# Reshaping an antibody Fv against a DnaA C-terminal domain-containing protein

The target is a chromosomal replication initiator DnaA C-terminal domain-containing protein from a Bacteroidales bacterium.

Target sequence: MDKINIELHENCENWVMYEFAKRLGITPMQLIAPNKKPRISDVRQLYCKLRYELHGLTFVELGEELGRAHTTVRYGVLRINDLLRLNDKRTLAMWNRVRDISELPI

Starting Fv: VH: EVQLVESGGGLVQPGGSLRLSCAASGFTLYYYKMHWVRQAPGKGLEWVAATNVLYSVRTYADSVKGRFTISADTSKNTAYLQMNSLRAEDTAVYYCARNLRPGSRIMGYWGQGTLVTVSS VL: DIQMTQSPSSLSASVGDRVTITCRASQSVMNELAWYQQKPGKAPKLLIYSADTLQSGVPSRFSGSRSGTDFTLTISSLQPEDFATYYCQQYFDLWTFGQGTKVEIK

Computed backbone of the complex, before any changes:
């Protein structure tokens, strides 16, 4: 068994996306797929908020992760923040289920 | 105490390759975003690349895409910059930097830099 | 790409002077802007982040402000150790530095 392969630490496994999807009762594929249904778009924007604000990813990195233009990602983060400022109940409930994923695994 | 120590700089011909190292101490590199930032002699600062091992992300400035590769070895607590197809305009002091805290995009801690000279 | 335009390129000032450096973003970067100080032969040092938040250990004579896409670093009473080059940097979308402002003794 090889000790540690530096190249493998940079593989595409995205445990945050899987945990996020699990907590909200959806699949990772629903976040990636070219789907514009309002419910899924809201969830995707909330994922972008988590990753950008708490995990420090760039809009470009998120765009690559989700197959979207970085400007779409940026708009989504700004929009979901507006919904939270307005105390949108559904958005707040979803955010409260996922906001602590920002804690680092051991 | 957070410390970053760059090494591996030197003189190299155009078209050549060089690997820089950033040895980190006082924190576990795995959880932090690491950057390379360069400064040509007498010029300003230019961001080059970033990586976060925990989230498996690597990002490059357009000026170095396809030529430079950022990586990390968590067992050695060290980040690397592999520079290929070097050009005269890559001549600079190369700094590594760490984000201020986990999840931040703010560069809070810097190493002393290592000089790379690309010249015939 | 987001460009940061700093002004002035250099200035001469005396100990005790109030010094103001400005930085303009080519588009909105929200409050995601940092200021760095760099002395000859040394690495940059973080002074201010989030446009107006002073980094720990930085003297209170340093302050930052934002008006739209215009950002200002102010040194209320210049000290001998403040002669350096100052850079702004946006971290809203990727990382871009201004070209720098050299503050010299008069």
């Amino acid at each position: 068994m090889d000790k540690i392969n530096i190249e493998l630490h940079e593989n595409c496994e995205n445990w945050v996306m899987y945990e996020f999807a699990k907590r909200l009762g959806i699949t990772p594929m629903q976040l990636i797929a070219p789907n514009k249904k309002p419910r899924i778009s809201d969830v995707r924007q909330l994922y972008c908020k988590l990753r950008y604000e708490l995990h420090g990813l760039t809009f470009v990195e998120l765009g690559e992760e989700l197959g979207r233009a970085h400007t779409t990602v940026r708009y989504g983060v700004l929009r979901i923040n507006d919904l939270l400022r307005l105390n949108d109940k559904r958005t707040l409930a979803m955010w409260n289920r996922v906001r602590d994923i920002s804690e680092l695994p051991i | 105490e957070v410390q970053l120590v760059e090494s591996g700089g030197g003189l190299v011909q155009p078209g050549g390759s060089l690997r820089l190292s950033c040895a980190a101490s006082g924190f576990t590199l795995y959880y932090y975003k690491m950057h390379w930032v360069r400064q040509a002699p007498g010029k300003g600062l230019e961001w080059v690349a970033a990586t976060n091992v925990l989230y498996s992300v690597r990002t490059y400035a357009d000026s170095v895409k396809g030529r430079f590769t950022i990586s990390a070895d968590t067992s050695k607590n060290t980040a690397y910059l592999q520079m290929n197809s070097l050009r005269a305009e890559d001549t600079a002091v190369y700094y590594c930097a760490r984000n201020l805290r986990p999840g931040s995009r703010i560069m809070g801690y810097w190493g002393q830099g290592t000089l790379v000279t690309v010249s015939s | 790409d987001i460009q940061m335009t700093q002004s002035p390129s250099s200035l001469s000032a005396s100990v005790g002077d109030r010094v103001t450096i400005t930085c303009r973003a080519s588009q909105s970067v929200m409050n995601e802007l940092a200021w760095y100080q760099q002395k000859p032969g040394k690495a940059p040092k973080l002074l201010i982040y989030s446009a107006d938040t002073l980094q720990s250990g930085v003297p209170s004579r340093f302050s930052g402000s934002r008006s739209g896409t215009d950002f200002t670093l102010t040194i209320s009473s210049l000290q001998p150790e403040d002669f350096a080059t100052y850079y702004c940097q946006q971290y809203f979308d990727l990382w871009t530095f201004g070209q720098g402002t050299k503050v010299e003794i008069k």

Every statement about binding here is inferred from computed structures, with nothing measured. Numbering is sequential along each chain, and antibody residues are marked heavy or light.

The site is largely helical. Target Y52, H55, L57 and F59 offer packing surfaces around a short loop, flanked by acidic E61 and basic R51 and R74. At the start, heavy K33 forms a salt bridge with target E61, as light D93 does with target R74, while CDR-H3 lies against target Y52 and G56. Each step is compared with the parent sequence, the best design so far.

## Step 1: heavy R105->K + light E32->Y

This pair is predicted to boost binding. In CDR-H3, heavy K105 exchanges the arginine's hydrogen bond to target Y52 for bonds to the backbone of target Y52 and L57. In CDR-L1, light Y32 packs against target Y52, which the glutamate only grazes, and hydrogen-bonds to target E53. An aromatic ring plausibly suits this spot better than an acid near another acid. Both substitutions enter the parent sequence.

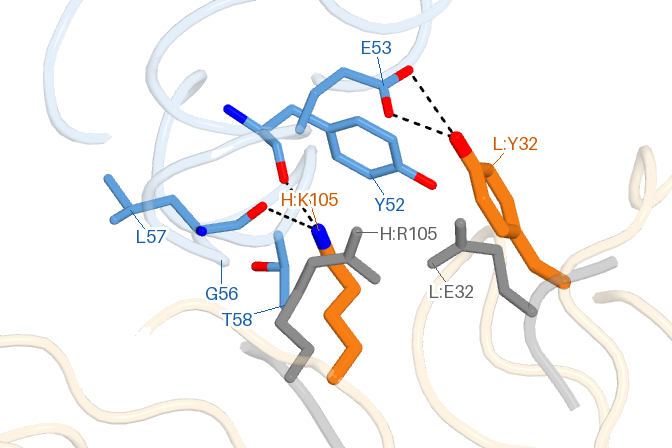
Heavy R105->K + light E32->Y, with old side chains gray, new ones orange, and target Y52, E53, G56, L57 and T58 blue. Here and below, any dashes link polar atoms that lie close in one sampled model; the discussion ignores those that don't recur across predictions.

## Step 2: heavy K105->M + light W95->S

Predicted binding diminishes sharply, and no reliable pose emerges. Methionine cannot donate the lysine's hydrogen bonds to the target backbone, and serine lacks the ring that light W95 rests on target T58. Either loss could be responsible.

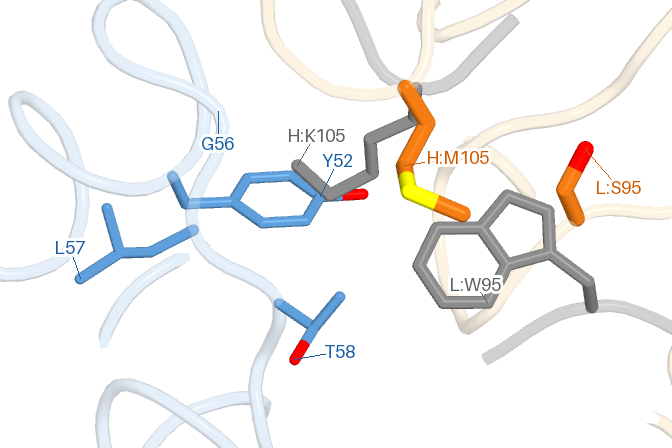
Heavy K105->M + light W95->S beside target Y52, G56, L57 and T58.

## Step 3: heavy Y30->N + heavy R58->K + light Q27->K + light F92->Y

These substitutions are predicted to diminish binding. The first three affect positions with little or no target contact. In CDR-L3, light Y92 still meets target Y52, F59 and R74 but loses target L78, so a hydroxyl may fit poorly by that nonpolar surface. The hydrogen bond from light Y32 to target E53 also disappears.

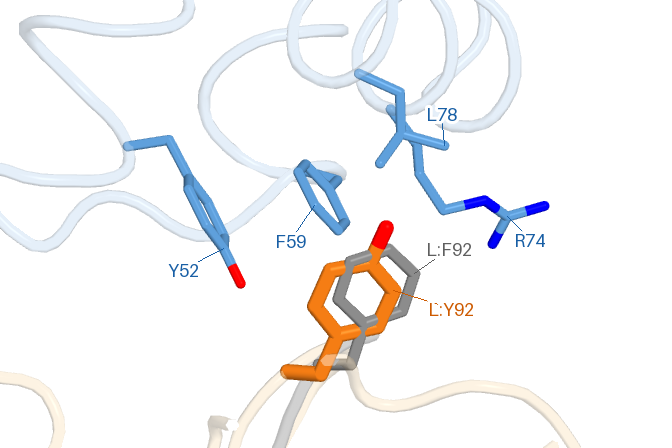
Light F92->Y with target Y52, F59, R74 and L78.

## Step 4: heavy Y55->V + heavy V57->I + heavy K105->R + light Y32->F

Binding is predicted to diminish greatly. In CDR-H2, heavy Y55 lies across target R51, H55 and L57 and hydrogen-bonds to target E103, whereas the short valine only skims the surface. Light F32 keeps its packing against target Y52 but has no hydroxyl for target E53. Heavy R105 loses the bond to the target L57 backbone, while heavy I57 packs much as valine does.

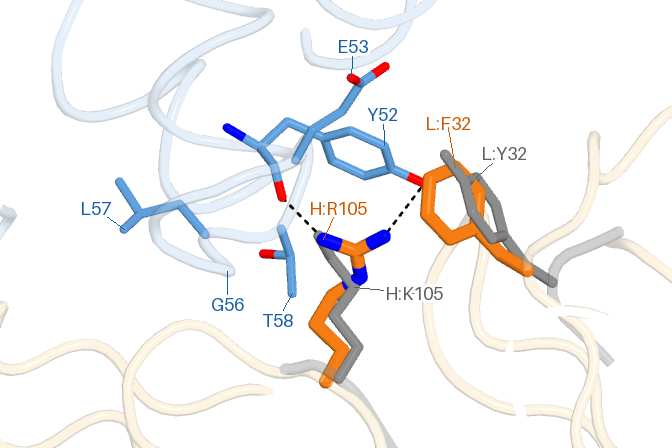
Heavy K105->R + light Y32->F near target Y52, E53, G56 and L57.

## Step 5: heavy G103->M + light L94->H

The prediction is for strongly diminished binding. Heavy G103 bonds backbone to backbone with target G56, and methionine trades this for packing against target H55 and L104. Light H94 gives up the leucine's contact with target T58. A looser hold on the target's short loop may be the cost, though neither substitution is tested alone.

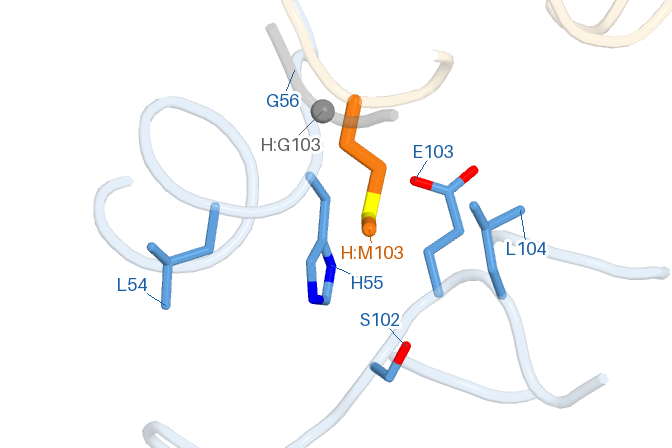
Heavy G103->M among target H55, G56, E103 and L104.

## Step 6: heavy Y55->M + heavy T59->R

Together these are predicted to diminish binding severely, leaving the Fv's placement uncertain. Methionine lacks the ring and hydroxyl that heavy Y55 uses. Arginine might seem a natural partner for target E61, but it may be too long to replace the compact hydrogen bond from heavy T59.

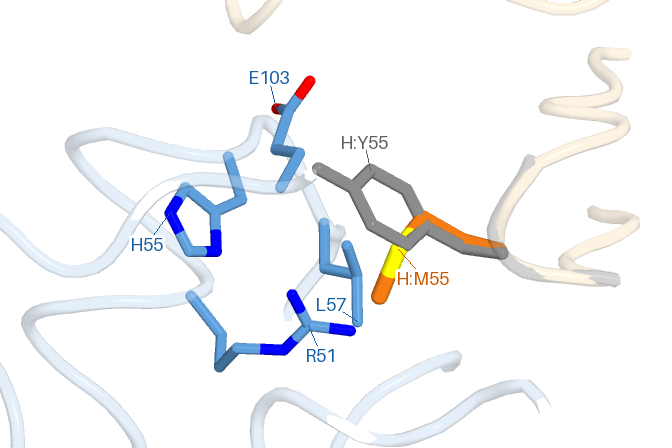
Heavy Y55->M laid onto the parent's pose, with target R51, H55, L57 and E103.

## Step 7: heavy L54->H + light D93->N

Modelled binding diminishes steeply, with no dependable structure to inspect. Asparagine is about the size of light D93 but lacks the charge for its salt bridge with target R74. That is a plausible cause, although histidine may also disturb the packing of heavy L54 against target E103.

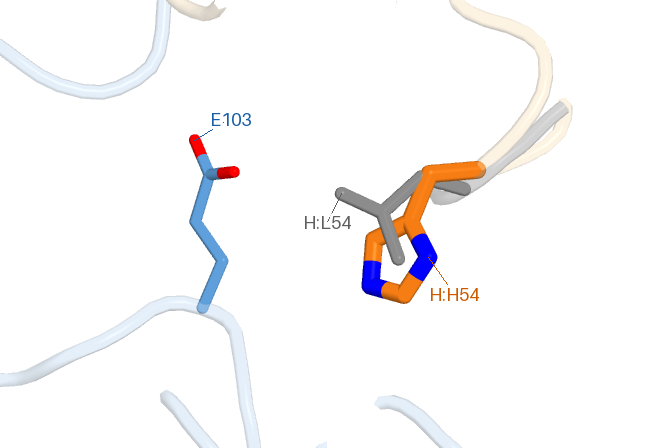
Heavy L54->H overlaid on the parent's pose, beside target E103.

## Step 8: heavy K33->P + heavy Y55->N + heavy R58->K + light F92->L

This set is predicted to diminish binding greatly and yields no trustworthy pose. Proline removes the charge that heavy K33 presents to target E61 and may distort CDR-H1. The broad packing rings of heavy Y55 and light F92 go too, so the damage could have several sources.

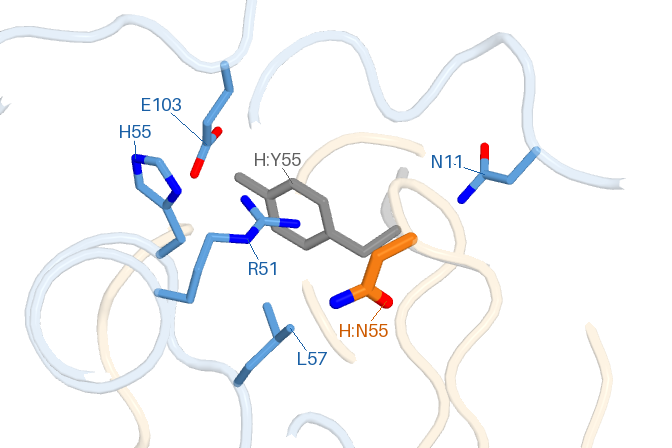
Heavy Y55->N placed on the parent's pose, with target R51, H55, L57 and E103.

## Step 9: heavy T59->R + light Y32->W

Here predicted binding is much diminished, and the Fv docks differently. Heavy R59 lies against target I106 instead of target E61, while light W32 leaves target Y52 and E53 for target E10 and L104. The original arrangement may lack room for one or both larger side chains.

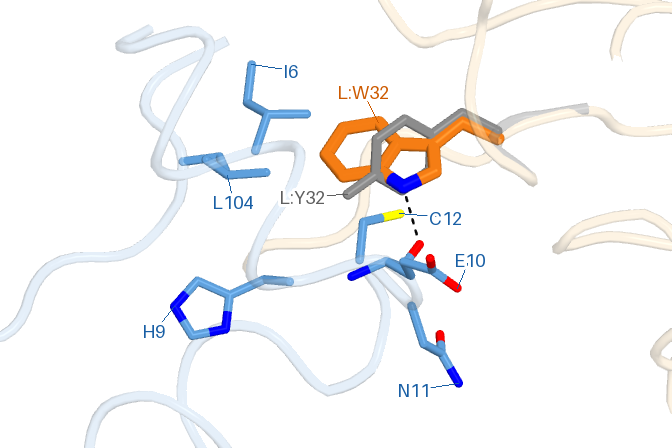
Light Y32->W near target H9, E10 and L104, with the old binder laid onto the new pose.

## Step 10: heavy N52->S + light Y32->E

The pair is expected to diminish binding sharply. Neither residue at heavy 52 makes lasting contact. Light E32 packs against and hydrogen-bonds to target Y52, but it loses the bond to target E53 and may repel that acid. Heavy K105 also lets go of the target L57 backbone.

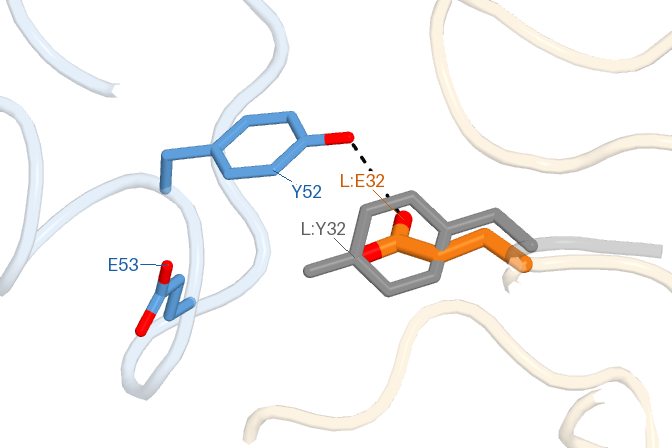
Light Y32->E beside target Y52 and E53.

## Step 11: heavy V57->I + light Y32->A

Computed binding diminishes greatly, and the pose shifts. Heavy I57 keeps the contact with target E61, but light A32 no longer reaches target Y52 or E53. Losing the tyrosine is the likelier explanation. The parent sequence remains that of step 1.

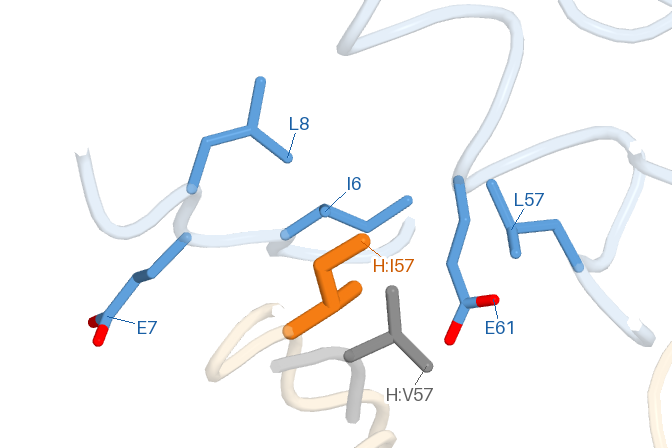
Heavy V57->I with target I6, E7, L8, L57 and E61.

## Step 12: heavy K33->R + heavy Y55->K + heavy P102->R + heavy G103->L

This combination is predicted to boost binding, in a shifted pose. Heavy R33 keeps the salt bridge to target E61 and adds a hydrogen bond to the target G56 backbone. Heavy K55 pairs with target E65 and still packs against target L57, though it sits near the like charge of target R51. Heavy R102, replacing a proline without steady contact, forms a salt bridge with target E103. Heavy L103 trades the glycine's bond to target G56 for packing against target H55 and E103.

The added positive charge probably suits this acidic surface. Heavy R33 may also compensate for the glycine's lost bond, support that is missing in step 5. No single substitution can take the credit, and all four join the parent sequence.

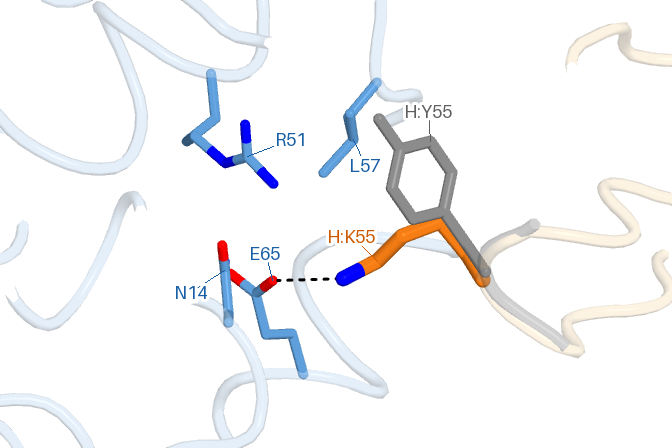
Heavy Y55->K near target N14, R51, L57 and E65, with the old binder laid onto the new pose.

## Step 13: heavy S104->L + light Y91->I

Predicted binding is essentially unchanged. Heavy L104 loses the serine's faint contact with target G56, and either residue at light 91 merely brushes target Y52. Both positions appear peripheral, and the parent sequence stays as it is.

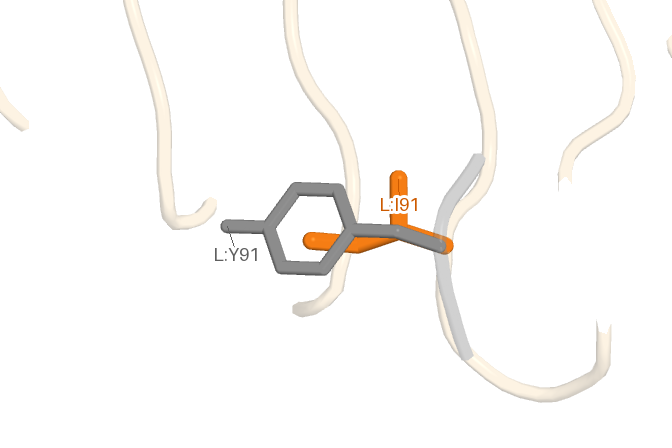
Light Y91->I, with no target residue close enough to draw.

## Step 14: heavy N52->R + heavy S56->G + heavy V57->I + heavy K105->R

These changes are predicted to diminish binding. Heavy R52 gains a salt bridge with target E13, but loses the asparagine's hydrogen bond to target E61 and approaches positive target R51. The bridges from heavy K55 to target E65 and heavy R102 to target E103 vanish, although heavy R105 retains the bonds to the target backbone. An extra charge can apparently cost more than it adds.

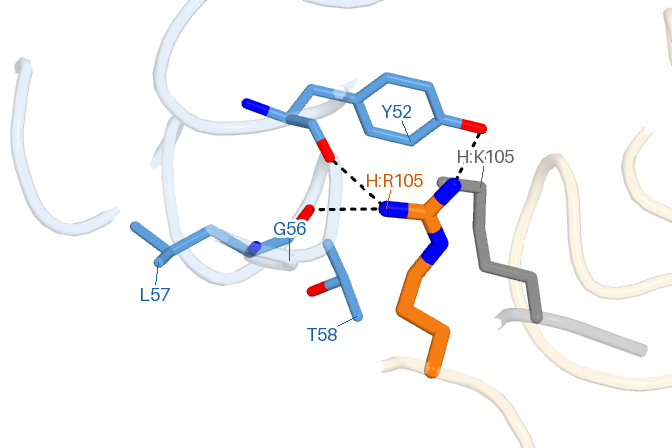
Heavy K105->R beside target Y52, G56, L57 and T58.

## Step 15: heavy I106->V + light W95->Y

A boost in binding is predicted. Heavy 106 has no persistent target contact before or after, and light Y95 touches target T58 more lightly than tryptophan does. Elsewhere, heavy R33 now packs against target T58 and light M30 against target L78. The smaller residues may let the loops settle, but their own contacts do not explain the gain. Both are carried forward.

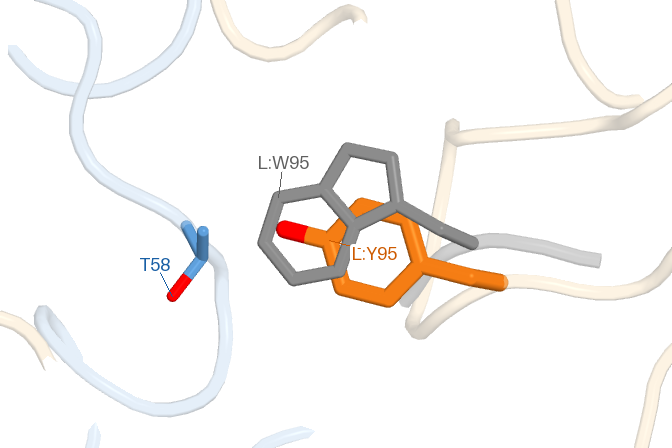
Light W95->Y next to target T58.

## Step 16: heavy Y30->L + heavy Y31->E + heavy L54->F + heavy K55->Q

Binding is expected to diminish. The first three positions hardly engage the target. In the parent sequence, heavy K55 bridges to target E13 and E65, whereas neutral glutamine only grazes target L57 and E61. Losing that attraction probably outweighs any relief from the nearby target R51.

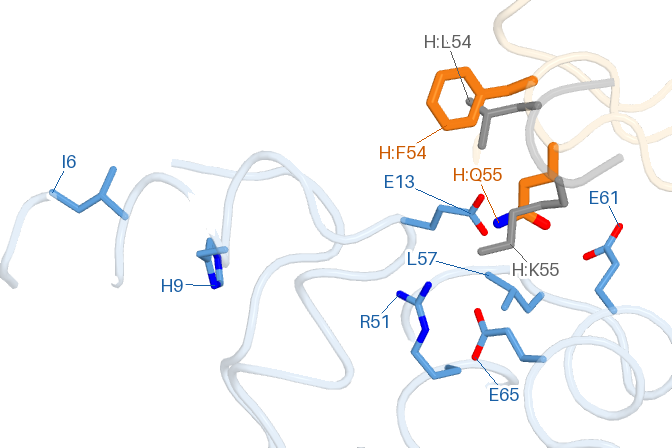
Heavy K55->Q + heavy L54->F with target H9, E13, R51, L57, E61 and E65.

## Step 17: heavy Y31->R + heavy L103->Y + light D93->R + light Y95->R

This set is predicted to diminish binding severely, and no convincing pose is found. Light D93 pairs with target R74 and hydrogen-bonds to target H70, so arginine there would likely turn attraction into repulsion. The other substitutions may contribute, and none is kept.

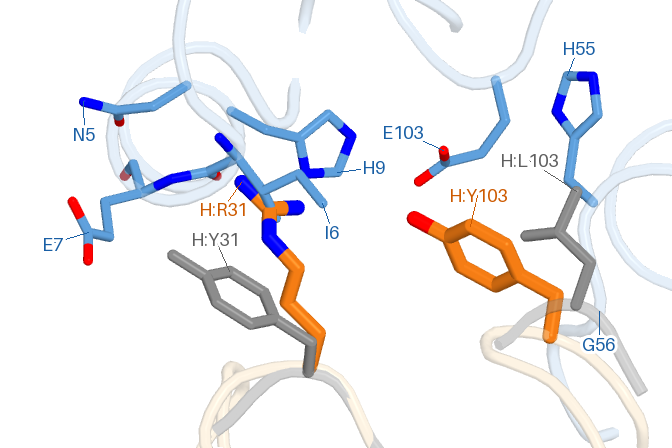
Heavy L103->Y + heavy Y31->R laid onto the parent's pose, with target E7, H9, H55, G56 and E103.

## The final design

The best design comes from step 15 and is predicted to bind far better than the start. It carries heavy K33->R + Y55->K + P102->R + G103->L + R105->K + I106->V and light E32->Y + W95->Y.

Final Fv: VH: EVQLVESGGGLVQPGGSLRLSCAASGFTLYYYRMHWVRQAPGKGLEWVAATNVLKSVRTYADSVKGRFTISADTSKNTAYLQMNSLRAEDTAVYYCARNLRRLSKVMGYWGQGTLVTVSS VL: DIQMTQSPSSLSASVGDRVTITCRASQSVMNYLAWYQQKPGKAPKLLIYSADTLQSGVPSRFSGSRSGTDFTLTISSLQPEDFATYYCQQYFDLYTFGQGTKVEIK

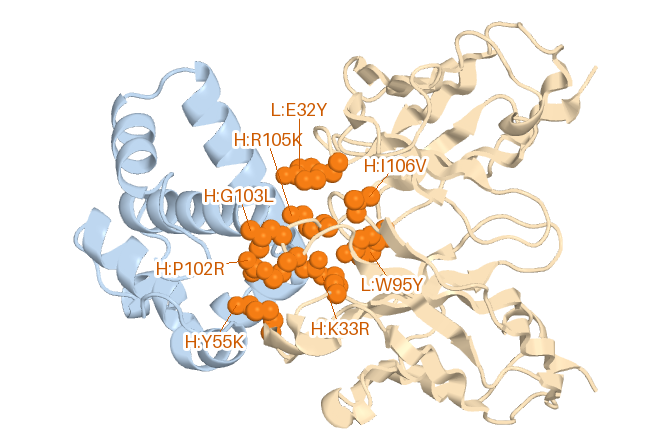
The final complex, with the target pale blue, the binder pale orange and side chains that differ from the start as orange spheres.

## What this target wants

Because substitutions always come in groups, preferences at single positions are inferences. On the heavy chain, the predictions favor positive side chains facing target acids: heavy R33 at target E61, heavy K55 at target E13 and E65, and heavy R102 at target E103. Compact heavy N52 and V57 add contact around target E61, and nonpolar heavy L103 covers target H55. Lysine is favored at heavy 105, where it bonds to the backbone of target Y52 and L57.

On the light chain, they favor aromatic packing and a well-placed acid: light Y32 against target Y52, light F92 across target F59, R74 and L78, and light D93 paired with target R74.

The predictions argue against replacing light Y32, neutralizing or reversing light D93, and leaving heavy 55 with neither an aromatic ring nor a positive charge. They also discourage adding positive charge indiscriminately, since designs with arginine at heavy 52 or heavy 59 fare worse despite the acids nearby.